# Engineering a minibinder against the mini-circle protein

The target is the mini-circle protein from the Terrabacteria group.

Target sequence: MTTTTASGDHRPEPPDAAPPLEMVSAFLDYLRATMLWKLEGLSEEEATRRAEPSGLSLLGMVKHLAYVERSWFQRVFAGKEVDFPWTEADPDADWRVEPGETIASVVAFYEAECAAARGIVAGRGWDELAADPGRQKSLGWILTHMVEETARHCGHADLLREAIDGATGE

Starting binder, 79 residues: SPPLTPDQQRQAAAQLIQELDNTPERAGASTEEQRKVFYFKNFRLLKEAIKEHNGYEDDDPEFLSVMAEIFDKFKTAAL

The two are predicted to dock like this:
Amino acid sequence: MTTTTASGDHRPEPPDAAPPLEMVSAFLDYLRATMLWKLEGLSEEEATRRAEPSGLSLLGMVKHLAYVERSWFQRVFAGKEVDFPWTEADPDADWRVEPGETIASVVAFYEAECAAARGIVAGRGWDELAADPGRQKSLGWILTHMVEETARHCGHADLLREAIDGATGE
Amino acid sequence: SPPLTPDQQRQAAAQLIQELDNTPERAGASTEEQRKVFYFKNFRLLKEAIKEHNGYEDDDPEFLSVMAEIFDKFKTAAL
Repeated sequence: MTTTTASGDHRPEPPDAAPPLEMVSAFLDYLRATMLWKLEGLSEEEATRRAEPSGLSLLGMVKHLAYVERSWFQRVFAGKEVDFPWTEADPDADWRVEPGETIASVVAFYEAECAAARGIVAGRGWDELAADPGRQKSLGWILTHMVEETARHCGHADLLREAIDGATGE
Repeated sequence: SPPLTPDQQRQAAAQLIQELDNTPERAGASTEEQRKVFYFKNFRLLKEAIKEHNGYEDDDPEFLSVMAEIFDKFKTAAL
């Protein structure tokens, strides 16, 4: 028997040392994986259960983060024409889990947006400025902000998951 | 002065967002909710300025279409 024993947590660990772009991208990948890890084993009802008073749900946060990925990497950094669900009258449409959206469909959407973001970042420079003429942020700024936002929502997800079934872990 | 074209309206929005990004008030808006308050307030001011300047009615299709595009940029700016 070949016993390549699978390690426990399969989330991609960041390296001990790397240049800034690689290091921050690795932490973002770890946090992206953590958001999905918090959905494992949940029913559709549990994933869409809303906390009080915030109204946050695990699945709504993943949907929101998919649009945050699209916004910063595709729209702002790459200057691409991309669609968003929000309007002035419905400014938080990105948070709302609609009829017909499921764990599987929202996870697939988030994974696709993260993959597009990785493709955009590949081979780019830390100091390279965003293409969007209204947003002259560097790639380094954008990556650091994505770590900030994704980590904050991982903290929300930790508490939501624990409230649902007592599961913990960071 | 003549009405702003849709492209000029989009340019004005992009310029305003760039200016807003570099303000002390923006630097102090450390949460998404604070950023939404800041950018949405300024979106509404720009919208009313364009409406007045161009003489748009509230239901003008060009006004609604261009303002939807511009709102999208302000929401994105708040993320």

Every verdict on binding below rests on a computed assessment of a predicted structure, with nothing measured.

## Helix 3 and the binder's C-terminal end

The first mutant is E32H+A77Q. In binder helix 3, E32 hydrogen-bonds to target H64 and lies near the like charge of target E149, while A77, in helix 4, only grazes target R135. The pair is predicted to destabilize the complex severely. No reliable bound arrangement emerges, so there are no new contacts to interpret, and neither substitution can be blamed alone.

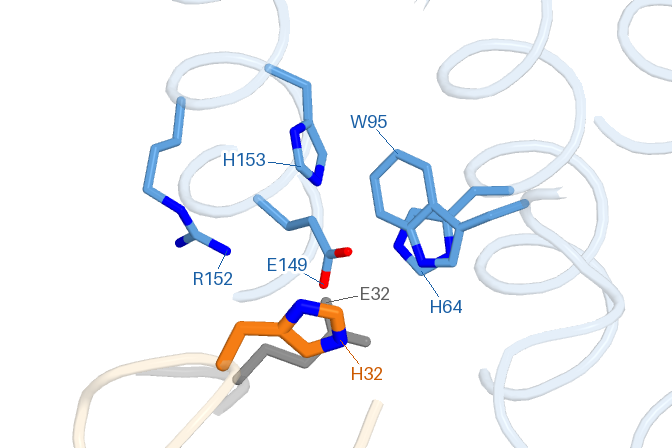
E32H laid onto the earlier design's pose, with the old side chain in gray, the new one in orange, and target residues including H64, E149 and H153 in blue. Here and below, any dashes link polar atoms that lie close in one sampled model; the text counts only contacts that most of the models share.

K75Y alters a helix 4 lysine that rests against target W86, hydrogen-bonds to the backbone of target P91 and forms salt bridges with target D92 and D94. Predicted binding is reduced. The tyrosine lies against the target's W86 and P91 and hydrogen-bonds to the P91 backbone and D94, but the salt bridges vanish, as do contacts made by binder Q18, E32 and F71. A neutral ring probably cannot replace a positive charge beside these aspartates.

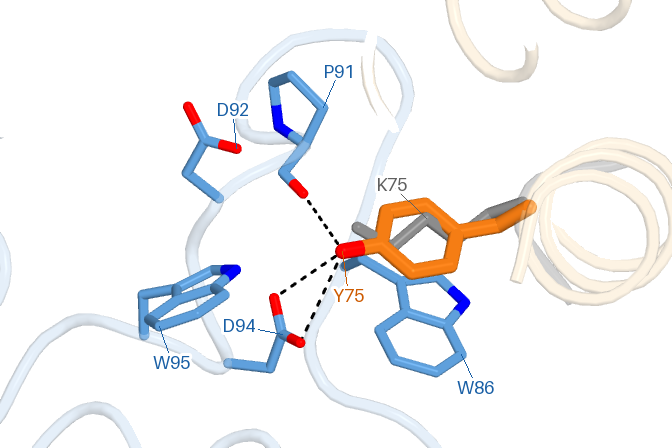
K75Y among target W86, P91, D92, D94 and W95.

A77Y+L79T is also built on the starting design. Binder A77 brushes target R135, and the terminal L79 nestles against target V68 and W86 while its backbone hydrogen-bonds to target H145. This mutant comes out far behind in the prediction and cannot be placed on the target with confidence. A short, polar threonine may be a poor replacement for leucine on that hydrophobic patch, though the bulky tyrosine could equally be responsible.

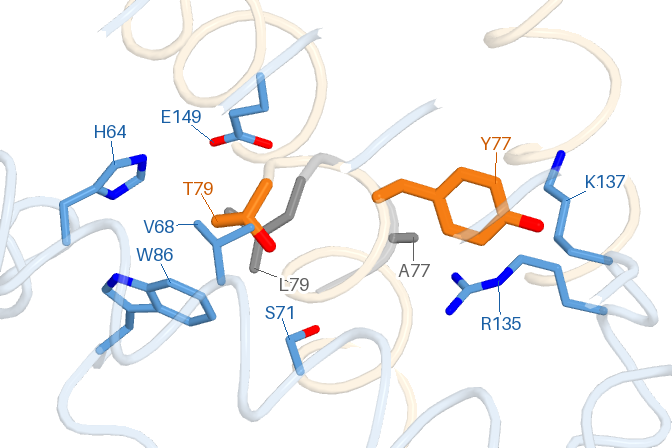
A77Y+L79T with nearby target residues, including V68, W86 and R135.

## Helix 4 beside target R75

P61E+T76S changes both ends of binder helix 4. P61 has no lasting contact with the target, whereas T76 lightly touches the target's S71, R75, V76, F84, W86 and R135. The combination is expected to help, and it becomes the best design so far.

Binder S76 now hydrogen-bonds to target S71 and sits against target R75, and binder D72 gains a backbone hydrogen bond to that arginine. Binder E61 still has no steady partner. Removing threonine's branching methyl group may let the hydroxyl settle into a better position. The contacts thus point to T76S, but replacing a proline could also benefit the helix, and the two effects are not separated.

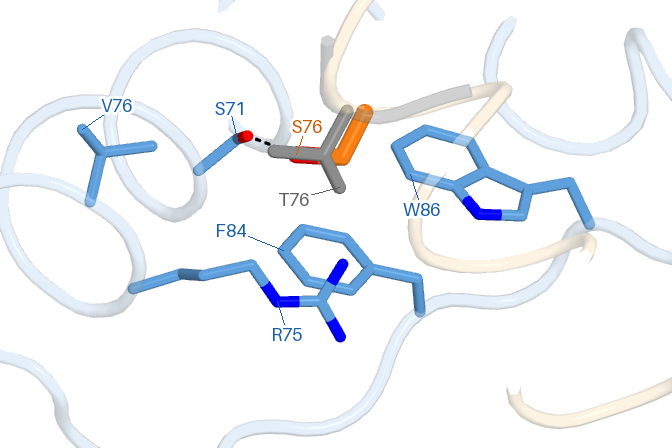
T76S beside target S71, R75, V76, F84 and W86.

On this new background, K73R replaces a helix 4 lysine that lies against target R75 despite their shared positive charge. Predicted binding is improved, and the substitution is carried forward. The new arginine remains against target R75 but adds a salt bridge to target D132. Its longer reach and broad guanidinium group probably give it access to a carboxylate that lysine does not engage.

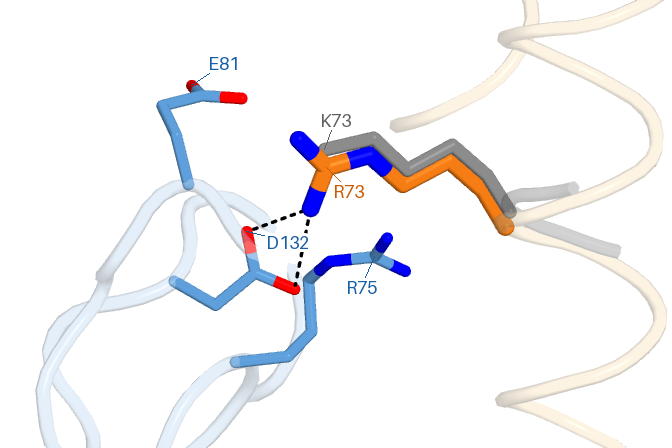
K73R with target R75, E81 and D132.

## Contacts with the target's histidines and W86 loop

E32T shortens the helix 3 glutamate, which in the best design so far hydrogen-bonds to target H64 and H153 and sits close to target E149. Predicted binding is essentially unchanged, so E32 stays. Threonine only skims the target's E149 and H153. Either the hydrogen bonds contribute little, or their loss is offset by relief of the repulsion between the glutamates.

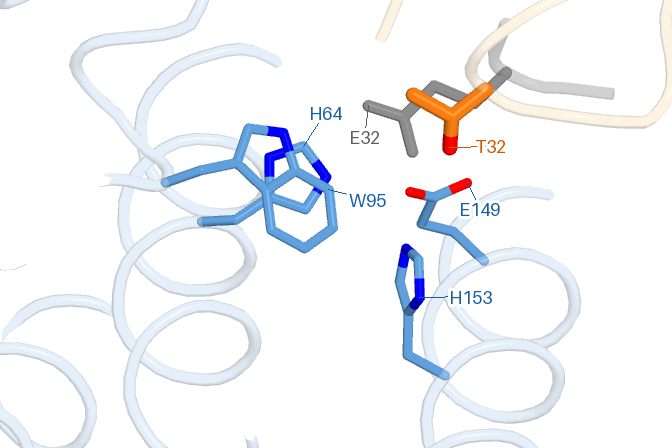
E32T near target H64, W95, E149 and H153.

F40L+F71I exchanges two aromatic side chains for aliphatic ones. F40, in binder helix 3, leans on target P91, and F71, in helix 4, covers the target's loop residues W86, T87, E88 and P91. The change is expected to hurt badly, and the model finds no convincing way to seat the binder. Broad, flat rings may be needed to cover this loop or to support the binder's own fold, although the mutant does not reveal which phenylalanine matters more.

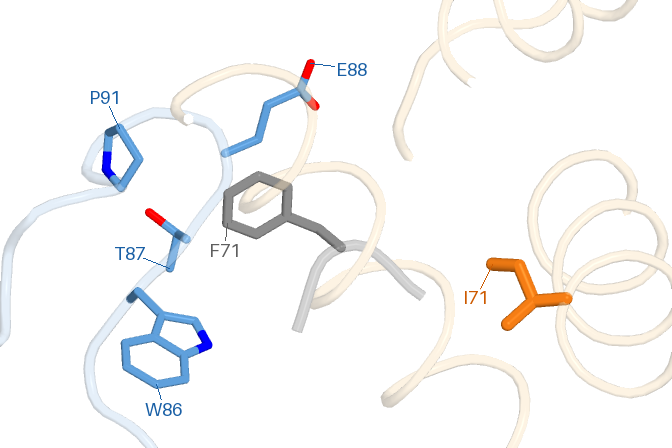
F71I laid onto the earlier design's pose, with target W86, T87, E88 and P91.

In K36R, the helix 3 lysine that forms a salt bridge with target D92 becomes arginine. Predicted binding is greatly reduced. The salt bridge survives, and the only evident loss is the packing of binder D72 against target W86, so the contacts do not explain so large an effect. The same conservative exchange can evidently have opposite outcomes at binder positions 36 and 73.

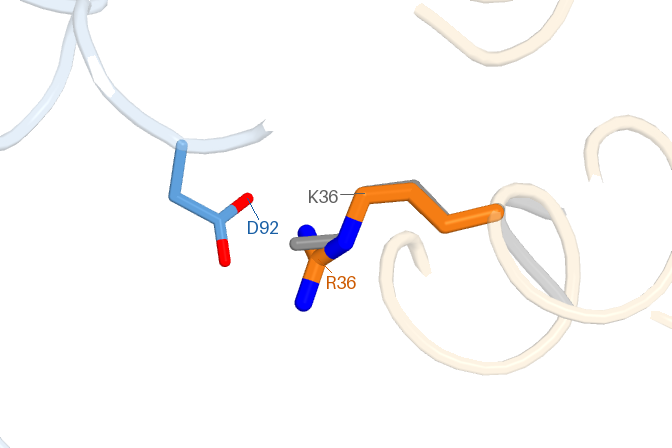
K36R and target D92.

## Binder positions 75 and 76

S76Y puts an aromatic ring in place of the helix 4 serine, which at this stage hydrogen-bonds to target S71 and R75. The substitution is predicted to destabilize the complex strongly. Tyrosine presses against the target's R75, F84 and W86 and makes a backbone hydrogen bond with its R135, but the serine's hydrogen bonds are gone. Binder D72 and R35 also lose their salt bridges to target R75 and E149, respectively, and R35 ends up near the like charge of target R152. The long side chain probably gains its packing by unsettling the surrounding polar contacts.

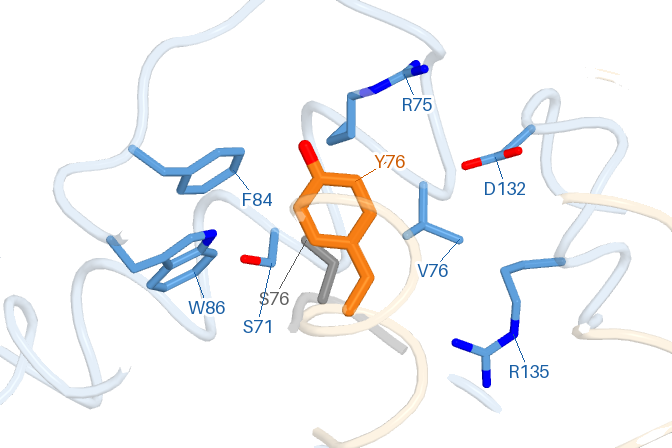
S76Y with target residues including S71, R75, F84, W86 and R135.

K75Y is now made in the design carrying P61E+K73R+T76S, where the lysine still touches target W86 and P91 and pairs with target D92 and D94. The mutant again comes out behind in the prediction. Tyrosine makes the same contacts as before, without salt bridges. Binder A14 gains a contact with target P133, while binder R35, F71 and D72 give up contacts. A matching result on two backgrounds strengthens the inference that the lysine's charge matters.

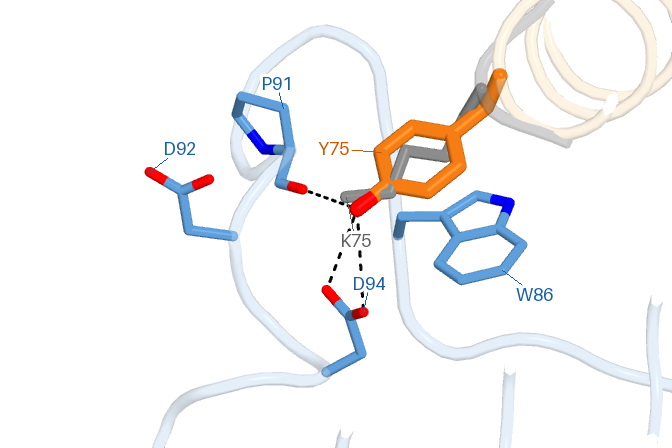
K75Y alongside target W86, P91, D92 and D94.

## The start of helix 3 and the polar face of helix 4

S30G removes the side chain of a serine in the binder loop before helix 3, where it makes only glancing contact with target R152. Predicted binding is sharply reduced. Glycine has no persistent target contact, and binder Q18 and D72 no longer rest on target G134 and W86, respectively. These changes hardly account for the result. Serine may help to set the start of the helix, which a flexible glycine would do less well.

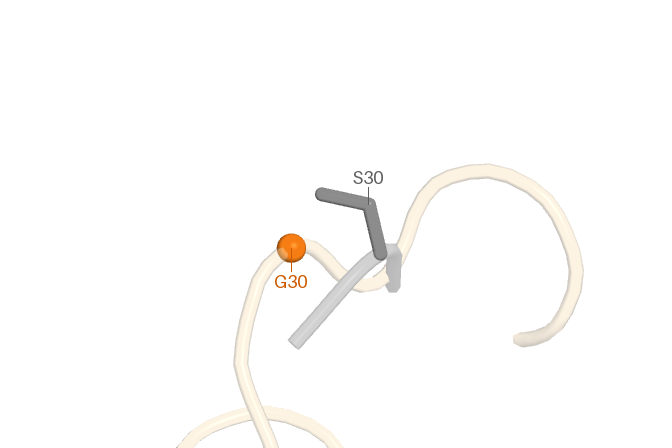
S30G, with no target residue close enough to be drawn.

S76W introduces an indole ring where the binder's serine hydrogen-bonds to target S71 and R75. In the prediction, this mutant falls far behind the best design so far. It yields no trustworthy bound structure. Taken with tyrosine, the result suggests that the largest aromatic side chains do not fit this site.

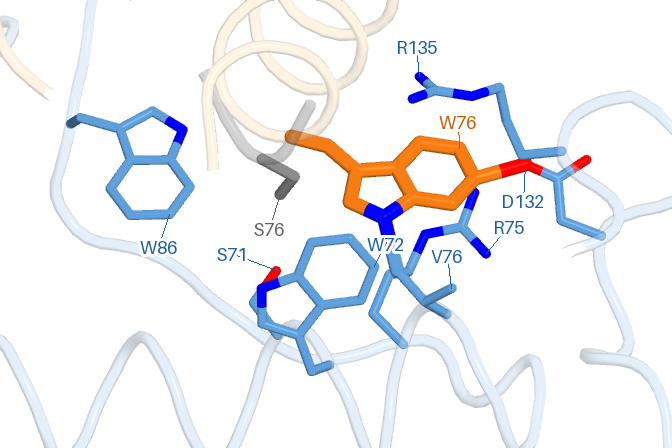
S76W with target residues including S71, W72, R75 and W86.

S76H replaces the same serine, the partner of target S71 and R75, with histidine. Predicted binding is about level, and S76 is retained. Histidine keeps the hydrogen bonds to both partners and also lies against them and against target F84 and W86, with some packing gained and lost elsewhere. The site therefore has room for a modest ring. Preserving the hydrogen bonds seems to count for more than adding contact area.

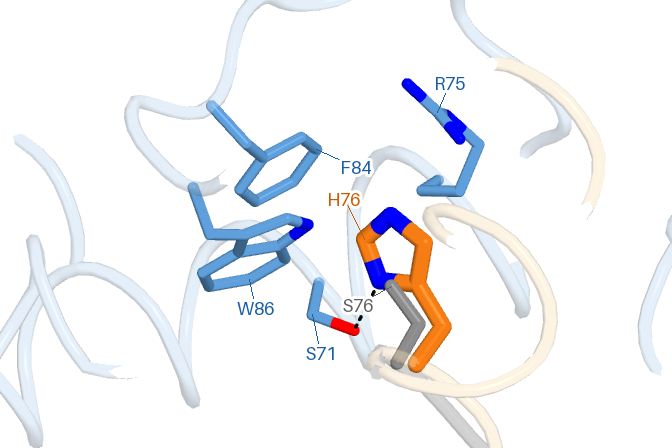
S76H next to target S71, R75, F84 and W86.

E32K reverses the charge of the binder glutamate that hydrogen-bonds to target H64 and H153 near target E149. The reversal is expected to hurt. This is so even though lysine keeps those hydrogen bonds, rests against target H64 and forms a salt bridge with target E149. Binder R35 loses its own bridge to that glutamate, and binder D72 loses its packing on target W86. The lysine may simply compete with R35 for a partner while crowding positive charge onto helix 3, but the contacts do not settle the cause.

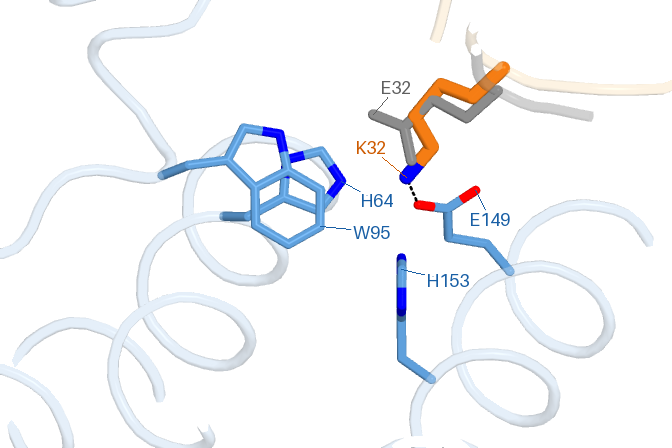
E32K with target H64, W95, E149 and H153.

D72S removes the charge from a helix 4 aspartate that forms a salt bridge with target R75 and both touches and hydrogen-bonds to target W86. The substitution is predicted to stabilize the complex, and it is kept. Serine hydrogen-bonds to target R75 and W86, and the backbone hydrogen bond to R75 persists. The aspartate's salt bridge is lost, as is that between binder R35 and target E149. A small hydroxyl may satisfy the same partners at a lower cost than a carboxylate, which is hard to strip of water.

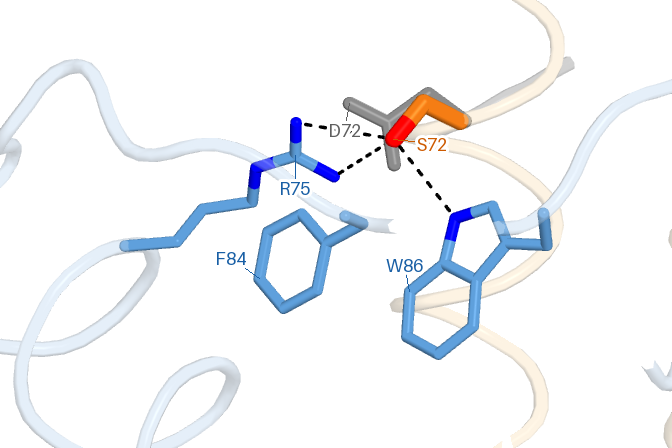
D72S beside target R75, F84 and W86.

## The whole interface

The best design overall carries P61E+D72S+K73R+T76S. It comes out far ahead of the starting design in the prediction, and its interface is modelled with confidence.

Final sequence: SPPLTPDQQRQAAAQLIQELDNTPERAGASTEEQRKVFYFKNFRLLKEAIKEHNGYEDDDEEFLSVMAEIFSRFKSAAL

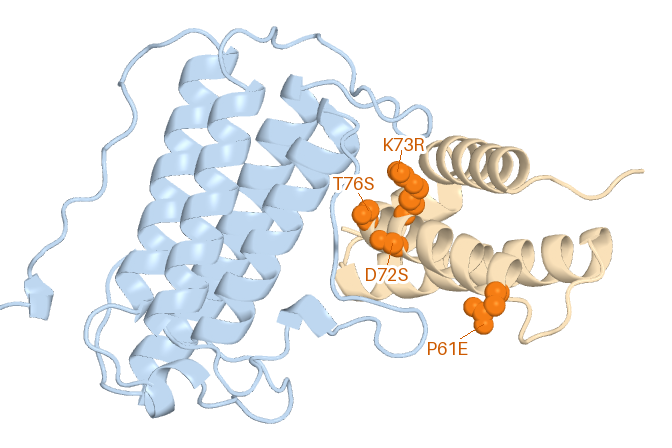
The whole final complex, with the target in pale blue, the binder in pale orange and the side chains that differ from the start as orange spheres.

The predictions favor a binder whose helix 4 spans the target's W86 loop and the helix bearing S71 and R75. On the polar side, they favor serine at binder position 72, arginine at 73 to reach target D132, and a side chain at 76 that hydrogen-bonds to target S71 and R75, with serine and histidine about equal. Binder position 75 is better served by lysine than tyrosine, probably because it faces target D92 and D94.

Hydrophobic contact comes from binder F40 and F71 on the W86 loop and from L79 on target V68 and W86. These appear worth keeping, although the evidence comes only from double mutants. Binder D21, K36 and K47 form salt bridges with target R135, D92 and E88, respectively, but only K36 is varied here. Binder position 32 accepts glutamate or threonine, and its hydrogen bonds are absent from the final model.

In the binder, the predictions argue against tyrosine or tryptophan at 76, lysine at 32, arginine at 36 and glycine at 30. They favor side chains that fit in with the neighboring contacts, since an extra salt bridge or a larger ring does not by itself improve predicted binding.